# Shaping a nanobody against 3-dehydroquinate dehydratase

The target, 3-dehydroquinate dehydratase from Dermabacter: MTTGVMIGEVSLGEGHRTAIIAPVLGSSVSELSDQAVQAREAPVDILEVRLDHLLGEADVPFAQAEAAIMDALRAVRASAPSHPLLATIRTASEGGTWSVTDDVYAELLSAIAKSGLAEALDVEIARHPAAISSVLEATEASGIPVVLSRHYFEATPPREAMLAMLEYMTTLAPPQRAIAKLAVMPQCPEDVLALLSASLDAKKRLERPLITIAMGHLGRVSRLAGEVFGSDASFATVGPQSAPGQLSASTLAIVLDR

The starting nanobody, numbered sequentially along its chain: QVQLVQSGGGLVQAGGSLRLSCAASVRNFSLFDLGWYRQAPGKQRELVADILPGGSPIYADSGKGRFTISRDNAKNTVYLQMNRLKPEDTAVYYCHADNGLNGGEDAWGQGTQVTVSS

Backbone model:
């Protein structure tokens, strides 16, 4: 039995080509719409809507934050109606721009899951277990898949820790809805090899869709070689980078023979 | 620079228990991944357990069932409770800290010998 996961009509996992995900990360609905139009014309499969840039650093009442998020998702949908949307609030603790409590994070993600405006949701698994459980219940009720994510912007964990992390992620949701994502920052070439080794081992053992990334200049090979080392998607730019070391979507599409 | 100081360990009979402690000299301890590794003579260092900033534990096969990792952010300390110890748990145990966004490298504790006699 394959362990593929559907984000909208895009299949990820064994037997499917590496998906290309383009982040849109404007700080206004207008900027997000403009980036979505650009991404619509690029060789990409999925749009990641980075919602954290809308919220800024200032305290924003929950209802206002929720409304801004929903407006942004609607605008991106309208600008790129054929692309499934991965909704992402990347928090400051994992390299994004928004500092948020676990409770507010969970409430906003649950609202997105219930809204029907996104085909997948990114969930930062390092948060308190109760918050994560709340979000996962909402996504199960809504029937959408989750990208269970952890990001290390300054280091690469040991290989065995990366493998254990990926295994843990696959226990958090049913096989048909769980995608494990791990992004690390290599400090040396051996860190890149450790990430690739953990990715290959995880692919063989878990039979689940994975997104495994070594960031930065050193890690660029990990963004290109997913078909060899088990990463089922890669993030590529159409506009500004959302993470160090991203390549343009056109470059990545050529390498992946698309 | 993160410094990790370990305590606990020692000799225990099979079936016994030990609690290892590791104190970190760091700001923002609550943002760190923390973990325990072990290295038996002639073997590679292996993961026992990690604990995420939010408190979720992650166990390697060697740590499942008998071991419990925990953290106390107020004391900047991570613990490993080891129960029902077996001779094969004999190893040097190391704590490890990964920073997510702090500049710098990961850090290791000095190591603590655990010896389980039959």
């Amino acid at each position: 039995m394959t362990t593929g996961v559907m984000i909208g009509e895009v299949s990820l996992g064994e037997g499917h080509r590496t998906a290309i995900i383009a982040p849109v990360l404007g700080s206004s609905v207008s900027e997000l719409s403009d980036q979505a139009v650009q991404a619509r014309e690029a060789p990409v499969d999925i749009l990641e809507v980075r919602l954290d840039h809308l919220l800024g650093e200032a305290d924003v009442p929950f209802a206002q934050a929720e409304a801004a998020i929903m407006d942004a998702l609607r605008a991106v949908r309208a600008s790129a109606p054929s692309h499934p949307l991965l909704a992402t609030i990347r928090t400051a603790s994992e390299g994004g721009t928004w500092s948020v409590t676990d409770d507010v994070y969970a409430e906003l993600l649950s609202a997105i899951a219930k809204s029907g405006l996104a085909e997948a949701l990114d969930v930062e698994i390092a948060r308190h277990p109760a918050a994560i459980s709340s979000v996962l219940e909402a996504t199960e009720a809504s029937g959408i898949p989750v990208v269970l994510s952890r990001h290390y912007f300054e280091a690469t964990p040991p290989r065995e820790a990366m493998l254990a992390m990926l295994e843990y992620m696959t226990t958090l949701a049913p096989p048909q809805r769980a995608i494990a994502k791990l992004a690390v920052m290599p400090q040396c070439p051996e860190d890149v090899l450790a990430l690739l080794s953990a990715s290959l081992d995880a692919k063989k053992r878990l039979e689940r869709p994975l997104i495994t990334i070594a960031m930065g200049h050193l890690g660029r090979v990990s963004r290109l070689a997913g078909e060899v080392f088990g990463s089922d998607a890669s993030f590529a730019t159409v506009g500004p980078q959302s993470a160090p070391g991203q390549l343009s979507a056109s470059t990545l599409a050529i390498v992946l023979d698309r | 620079q993160v410094q990790l100081v370990q305590s606990g360990g020692g000799l225990v009979q099979a079936g016994g228990s030990l609690r290892l402690s590791c104190a970190a000299s760091v700001r923002n301890f609550s943002l760190f991944d923390l973990g325990w590794y072990r290295q038996a003579p002639g073997k590679q260092r292996e993961l026992v357990a990690d604990i995420l900033p939010g408190g979720s534990p992650i166990y390697a096969d060697s740590g499942k069932g008998r071991f419990t990792i925990s953290r106390d952010n107020a004391k900047n300390t991570v613990y490993l409770q080891m129960n029902r110890l077996k001779p094969e748990d004999t190893a040097v145990y190391y704590c490890h800290a990964d920073n997510g966004l702090n500049g710098g490298e990961d850090a290791w504790g000095q190591g603590t010998q655990v010896t389980v006699s039959s």

Every structure here, and every gain, loss or tie in binding, was computed rather than measured.

## The binder's loops around target residues 150–157

Relative to the starting design, G100P made the nanobody a better predicted binder. In CDR3, proline kept glycine's backbone hydrogen bonds with target F153 and E154 and added packing against Y152, perhaps also stiffening the loop. Binder G103 gained a hydrogen bond to target E154, while binder L101 lost contact with target F153. This mutant became the incumbent, the design to beat.

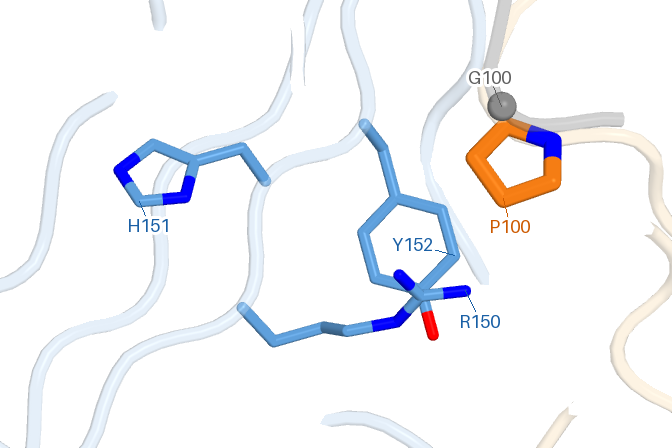
G100P beside target R150, H151 and Y152, with the old side chain gray, the new one orange and target residues blue. These views use one predicted model apiece and draw its polar contacts as dashes; some don't hold up in repeat predictions, and the text doesn't count them.

The mutant combining G54R in CDR2 with P100D was predicted to bind far less tightly than the incumbent. Both replaced residues had made backbone hydrogen bonds, G54 with target A126. No reliable pose emerged, so neither substitution could be singled out.

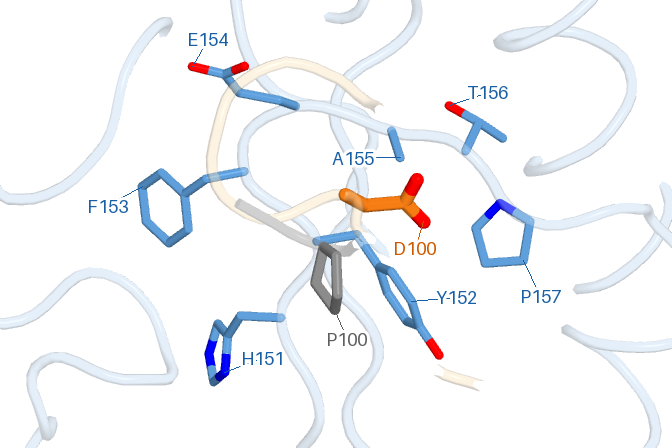
P100D, overlaid on the earlier pose, near target Y152, F153 and E154.

Modelled with D33N and L101I, the binder fell far short of the incumbent. In CDR1, D33 had formed a salt bridge with target R150 and a hydrogen bond to Y152, while CDR3's L101 had rested against target S93. Losing the charge was a plausible cause, but the paired substitutions and an uncertain pose left that open.

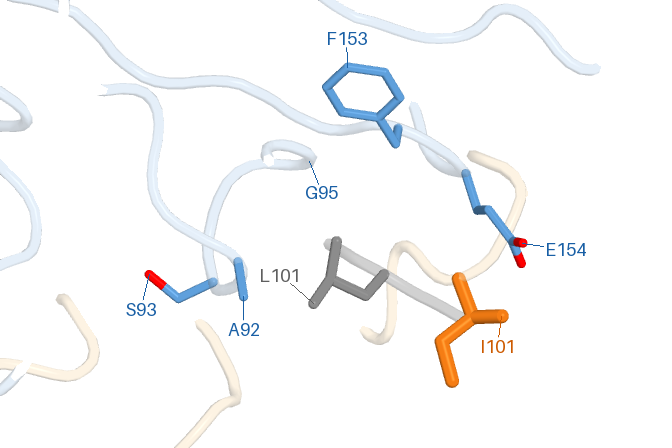
L101I, overlaid on the earlier pose, near target S93 and F153.

With D98I, the binder was predicted to hold the target more firmly. This CDR3 aspartate had only grazed target Y152, A155 and P157, whereas isoleucine packed against all three, suggesting that the largely nonpolar patch preferred hydrocarbon to charge. Binder P100 and W108 also gained contacts with target R150 and P158, respectively. D98I was carried forward.

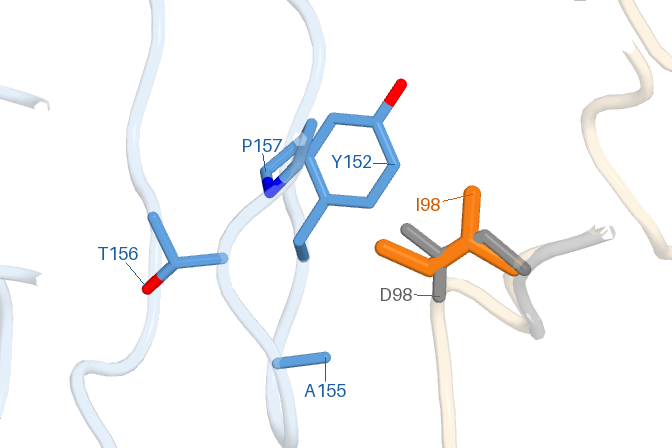
D98I beside target Y152, A155 and P157.

## CDR2 and the neighbouring target helix

D50S seemed not to matter for predicted binding. The CDR2 aspartate had only brushed A161 in the target's helix, and serine made no lasting contact, so there was apparently little to lose. The incumbent stayed.

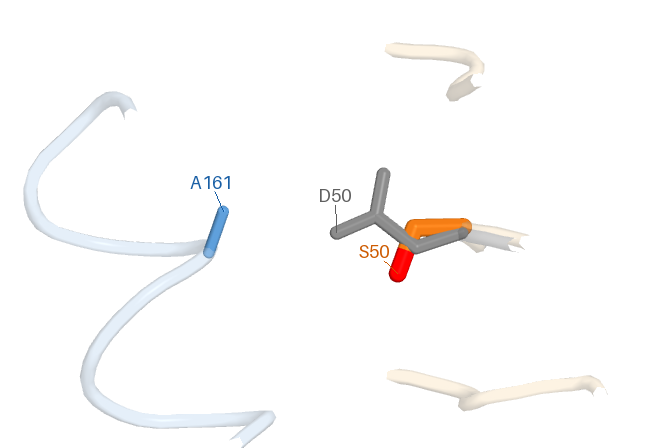
D50S near target A161.

The binder bearing D33T and I58L was expected to engage the target far less tightly than the incumbent. CDR2's I58 had lain against target A164, M165 and Y168 on that helix. The mutant could not be placed reliably, so a changed fit there could not be separated from the loss of D33's charge.

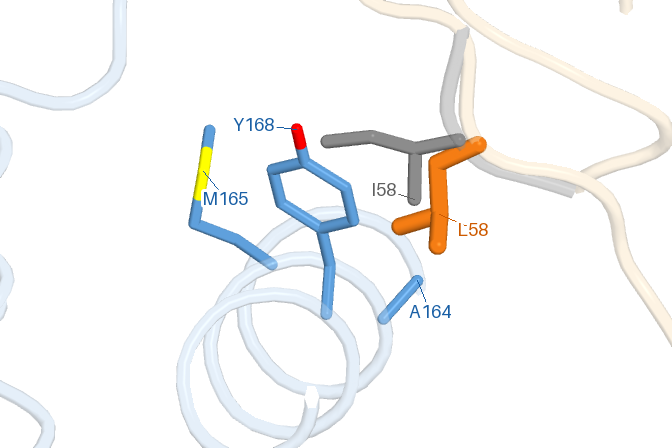
I58L, overlaid on the earlier pose, near target A164, M165 and Y168.

Relative to the incumbent, L52F made the nanobody a much poorer predicted binder. Phenylalanine kept this CDR2 leucine's contacts with target I125, A126 and M165 and added Y168, but binder P53 and P100 both lost contact with target R150. The larger ring may have displaced its neighbours, costing more than its extra contact returned.

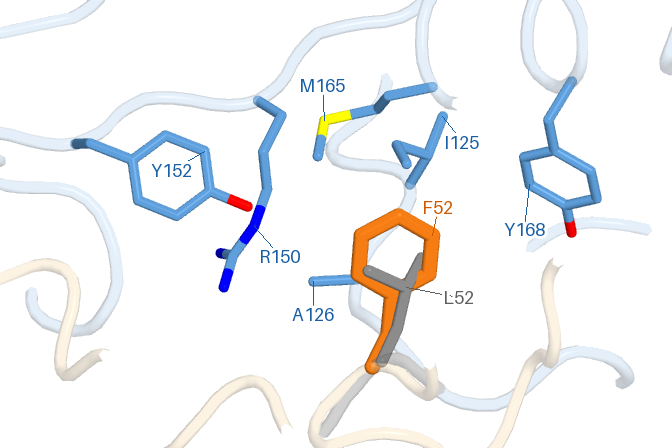
L52F among target I125, A126, M165 and Y168.

## CDR3 beside target E154

The N102L mutant was computed to bind about as tightly as the incumbent. Asparagine and leucine alike only skimmed target E154, suggesting that this CDR3 position lay at the margin of the interface. The substitution was not kept.

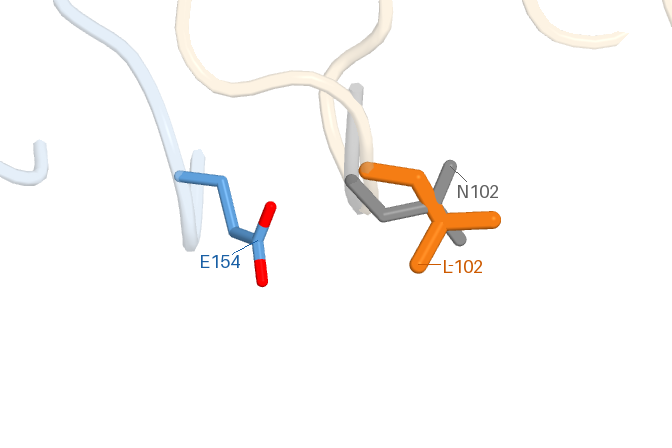
N102L near target E154.

Modelled with D50S and G103R, the binder outperformed the incumbent. Where glycine had scarcely reached target E154, the CDR3 arginine formed a salt bridge with it and packed against both E154 and Q187. Binder I98 and P100 gave up contacts with target Y152 and R150, respectively. Since D50S alone had been neutral and serine again made no lasting contact, G103R probably supplied the gain. Both were carried forward.

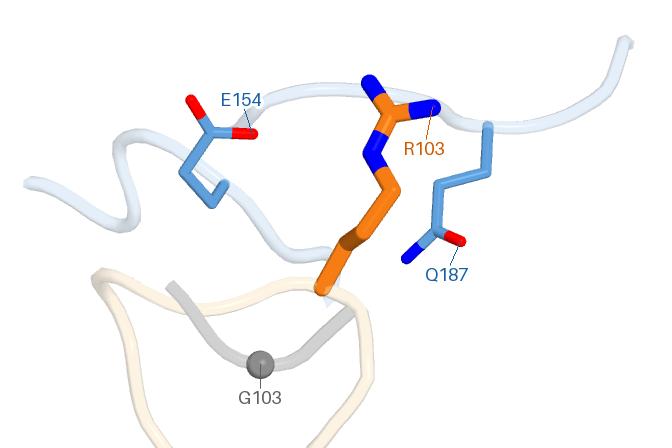
G103R beside target E154 and Q187.

## Around target R150, Y152 and A126

With D33S, the binder was predicted to hold the target far less firmly. The salt bridge to target R150 and the hydrogen bond and packing with Y152 disappeared, and the nanobody took a different pose, its serine just brushing target A164. This lone substitution suggested that the aspartate anchored the binder's orientation.

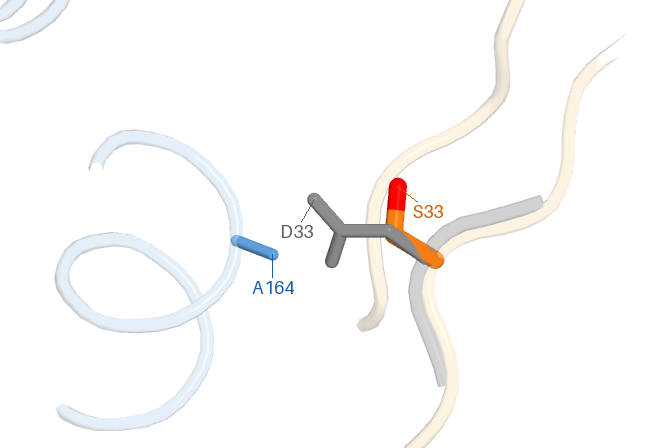
D33S near target A164, with the old binder overlaid on the new pose.

Together, L52I and P100M seemed to hurt predicted binding. Methionine preserved proline's backbone hydrogen bonds and packed against target S93, E94 and R150 as well as Y152. However, binder I52 missed target M165, binder G54 lost its hydrogen bond to target A126, and binder I98 left target P157. These losses may have outweighed the gains, though neither substitution could be blamed individually.

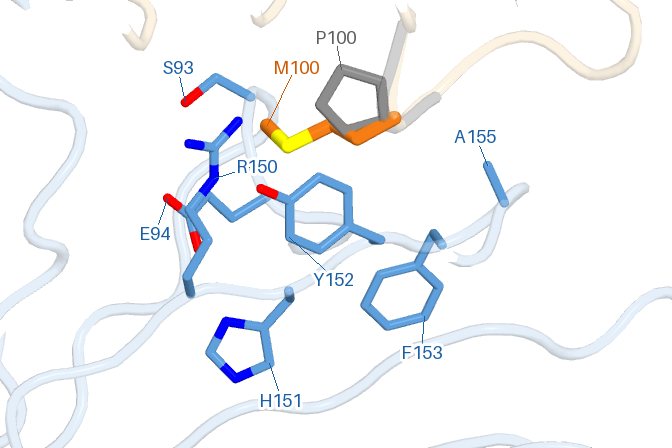
P100M among target S93, E94, R150 and Y152.

## The target's 125–129 and 155–158 stretches

The binder bearing S56N and I98L was expected to engage the target as tightly as the incumbent. In CDR2, asparagine replaced serine's glancing contacts with hydrogen bonds to the backbone of target I125 and R127 and packing against P129. Leucine kept isoleucine's contacts with target A155 and P157 and regained Y152, while binder L52 lost target I125. The added contacts brought no net benefit, and neither substitution was kept.

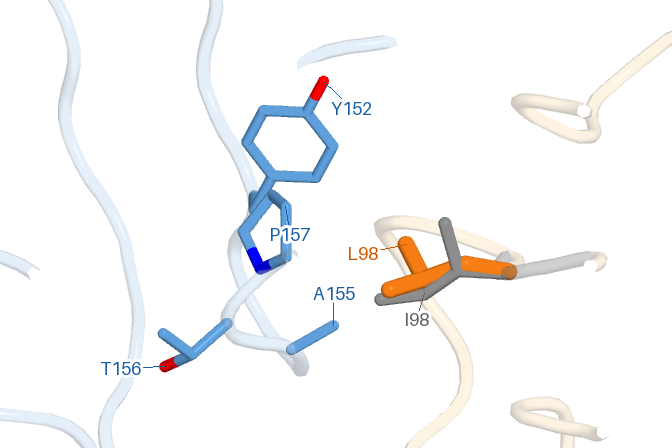
I98L beside target Y152, A155 and P157.

Relative to the incumbent, H96W gave an equivalent predicted binder. The CDR3 histidine had rested against target P158, and tryptophan reached P157 as well. The smaller ring apparently sufficed for this proline surface, and histidine stayed.

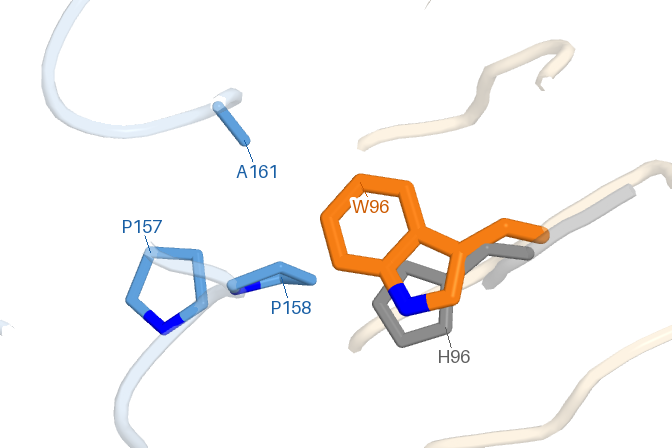
H96W beside target P157 and P158.

The mutant carrying D33L and I58M was predicted to bind far less tightly than the incumbent. Leucine could not reproduce the aspartate's salt bridge to target R150, a likely cause given the D33S result. Without a dependable pose, methionine's fit against the target helix could not be judged.

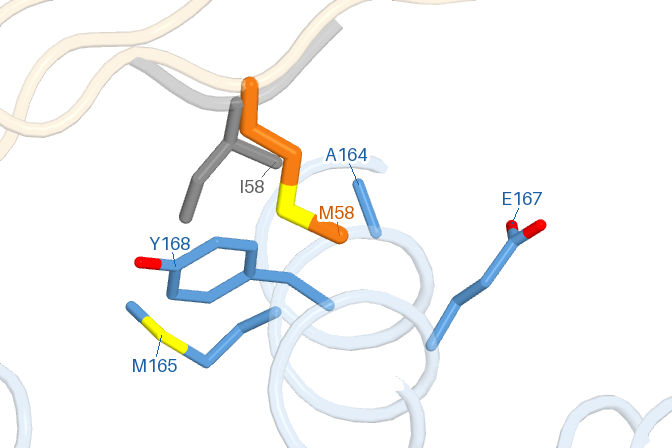
I58M, overlaid on the earlier pose, near target A164, M165 and Y168.

Modelled with G54F and N99D, the binder greatly underperformed the incumbent. Phenylalanine traded glycine's backbone hydrogen bond with target A126 for packing against R127 and H128, and CDR3 position 99 lost its faint contact with target A155. Binder L52 and P53 lost target A126 and R150, respectively, and binder P100 lost its hydrogen bond to target E154. New contacts from binder I98 to target Y152 and binder L101 to target E94 evidently did not compensate. Bulk at position 54 may have shifted the loops, but N99D could also have contributed.

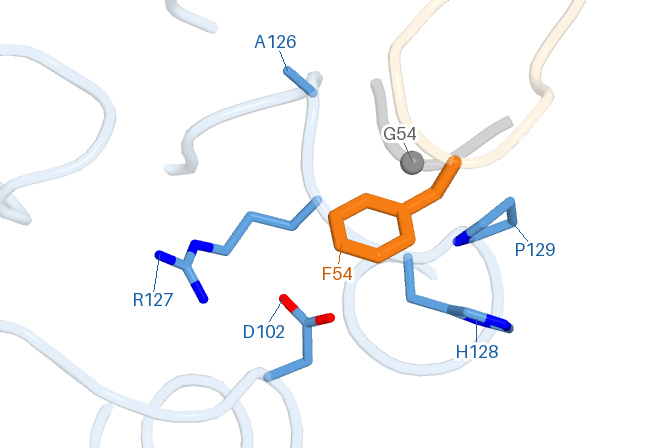
G54F near target A126, R127 and H128.

## CDR3 against target E154 and Q187

With R103Y, the binder was predicted to hold the target just as firmly. Tyrosine lost the salt bridge but still packed against target E154 and Q187, and its backbone hydrogen-bonded to that of E154. A positive charge therefore appeared dispensable, though arginine stayed.

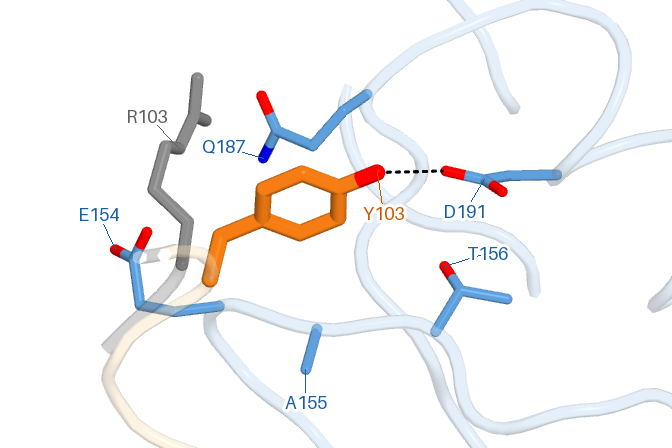
R103Y beside target E154 and Q187.

R103K seemed to make no difference to predicted binding. Lysine kept only the packing against target Q187, without arginine's salt bridge or packing at E154. Reaching Q187, common to all three long side chains, may have been what counted. The incumbent was retained.

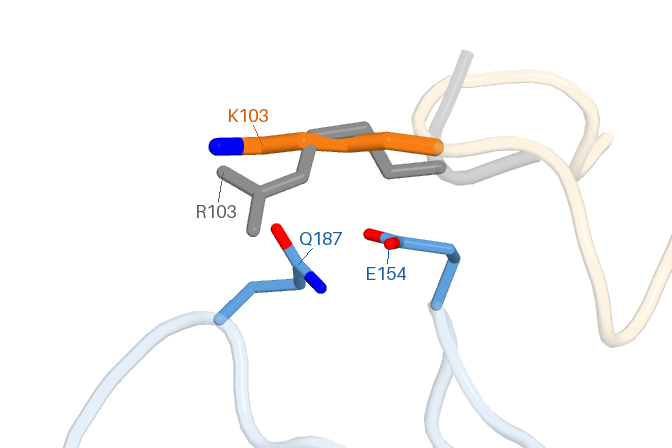
R103K beside target E154 and Q187.

## The interface as a whole

The best design carried D50S, D98I, G100P and G103R. It had a confidently modelled interface and was predicted to bind far better than the starting nanobody.

Its sequence: QVQLVQSGGGLVQAGGSLRLSCAASVRNFSLFDLGWYRQAPGKQRELVASILPGGSPIYADSGKGRFTISRDNAKNTVYLQMNRLKPEDTAVYYCHAINPLNRGEDAWGQGTQVTVSS

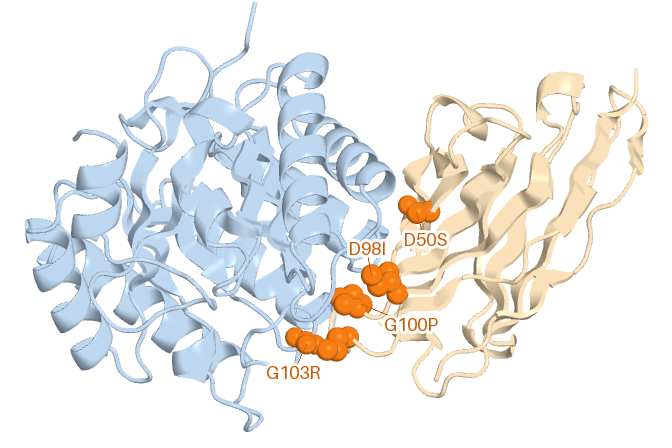
The final complex, with the target pale blue, the binder pale orange and side chains that differ from the start as orange spheres.

The predictions favored aspartate at binder position 33, paired with target R150 and Y152. In CDR2 they favored keeping L52 and I58 against the nonpolar surface around target M165, and G54 bonded to the backbone of target A126, although positions 54 and 58 were never changed alone. Framework residues Y37, L47 and W108, all unvaried, added contacts with target P158 and E160.

In CDR3, the predictions favored an aliphatic side chain at 98 against target A155 and P157, proline at 100 against target Y152 with its backbone bonds intact, and a long side chain at 103 reaching target Q187. Binder positions 50, 96 and 102 tolerated the substitutions tried. The models argued against replacing D33, putting phenylalanine at 52, or trading backbone hydrogen bonds for extra side-chain packing.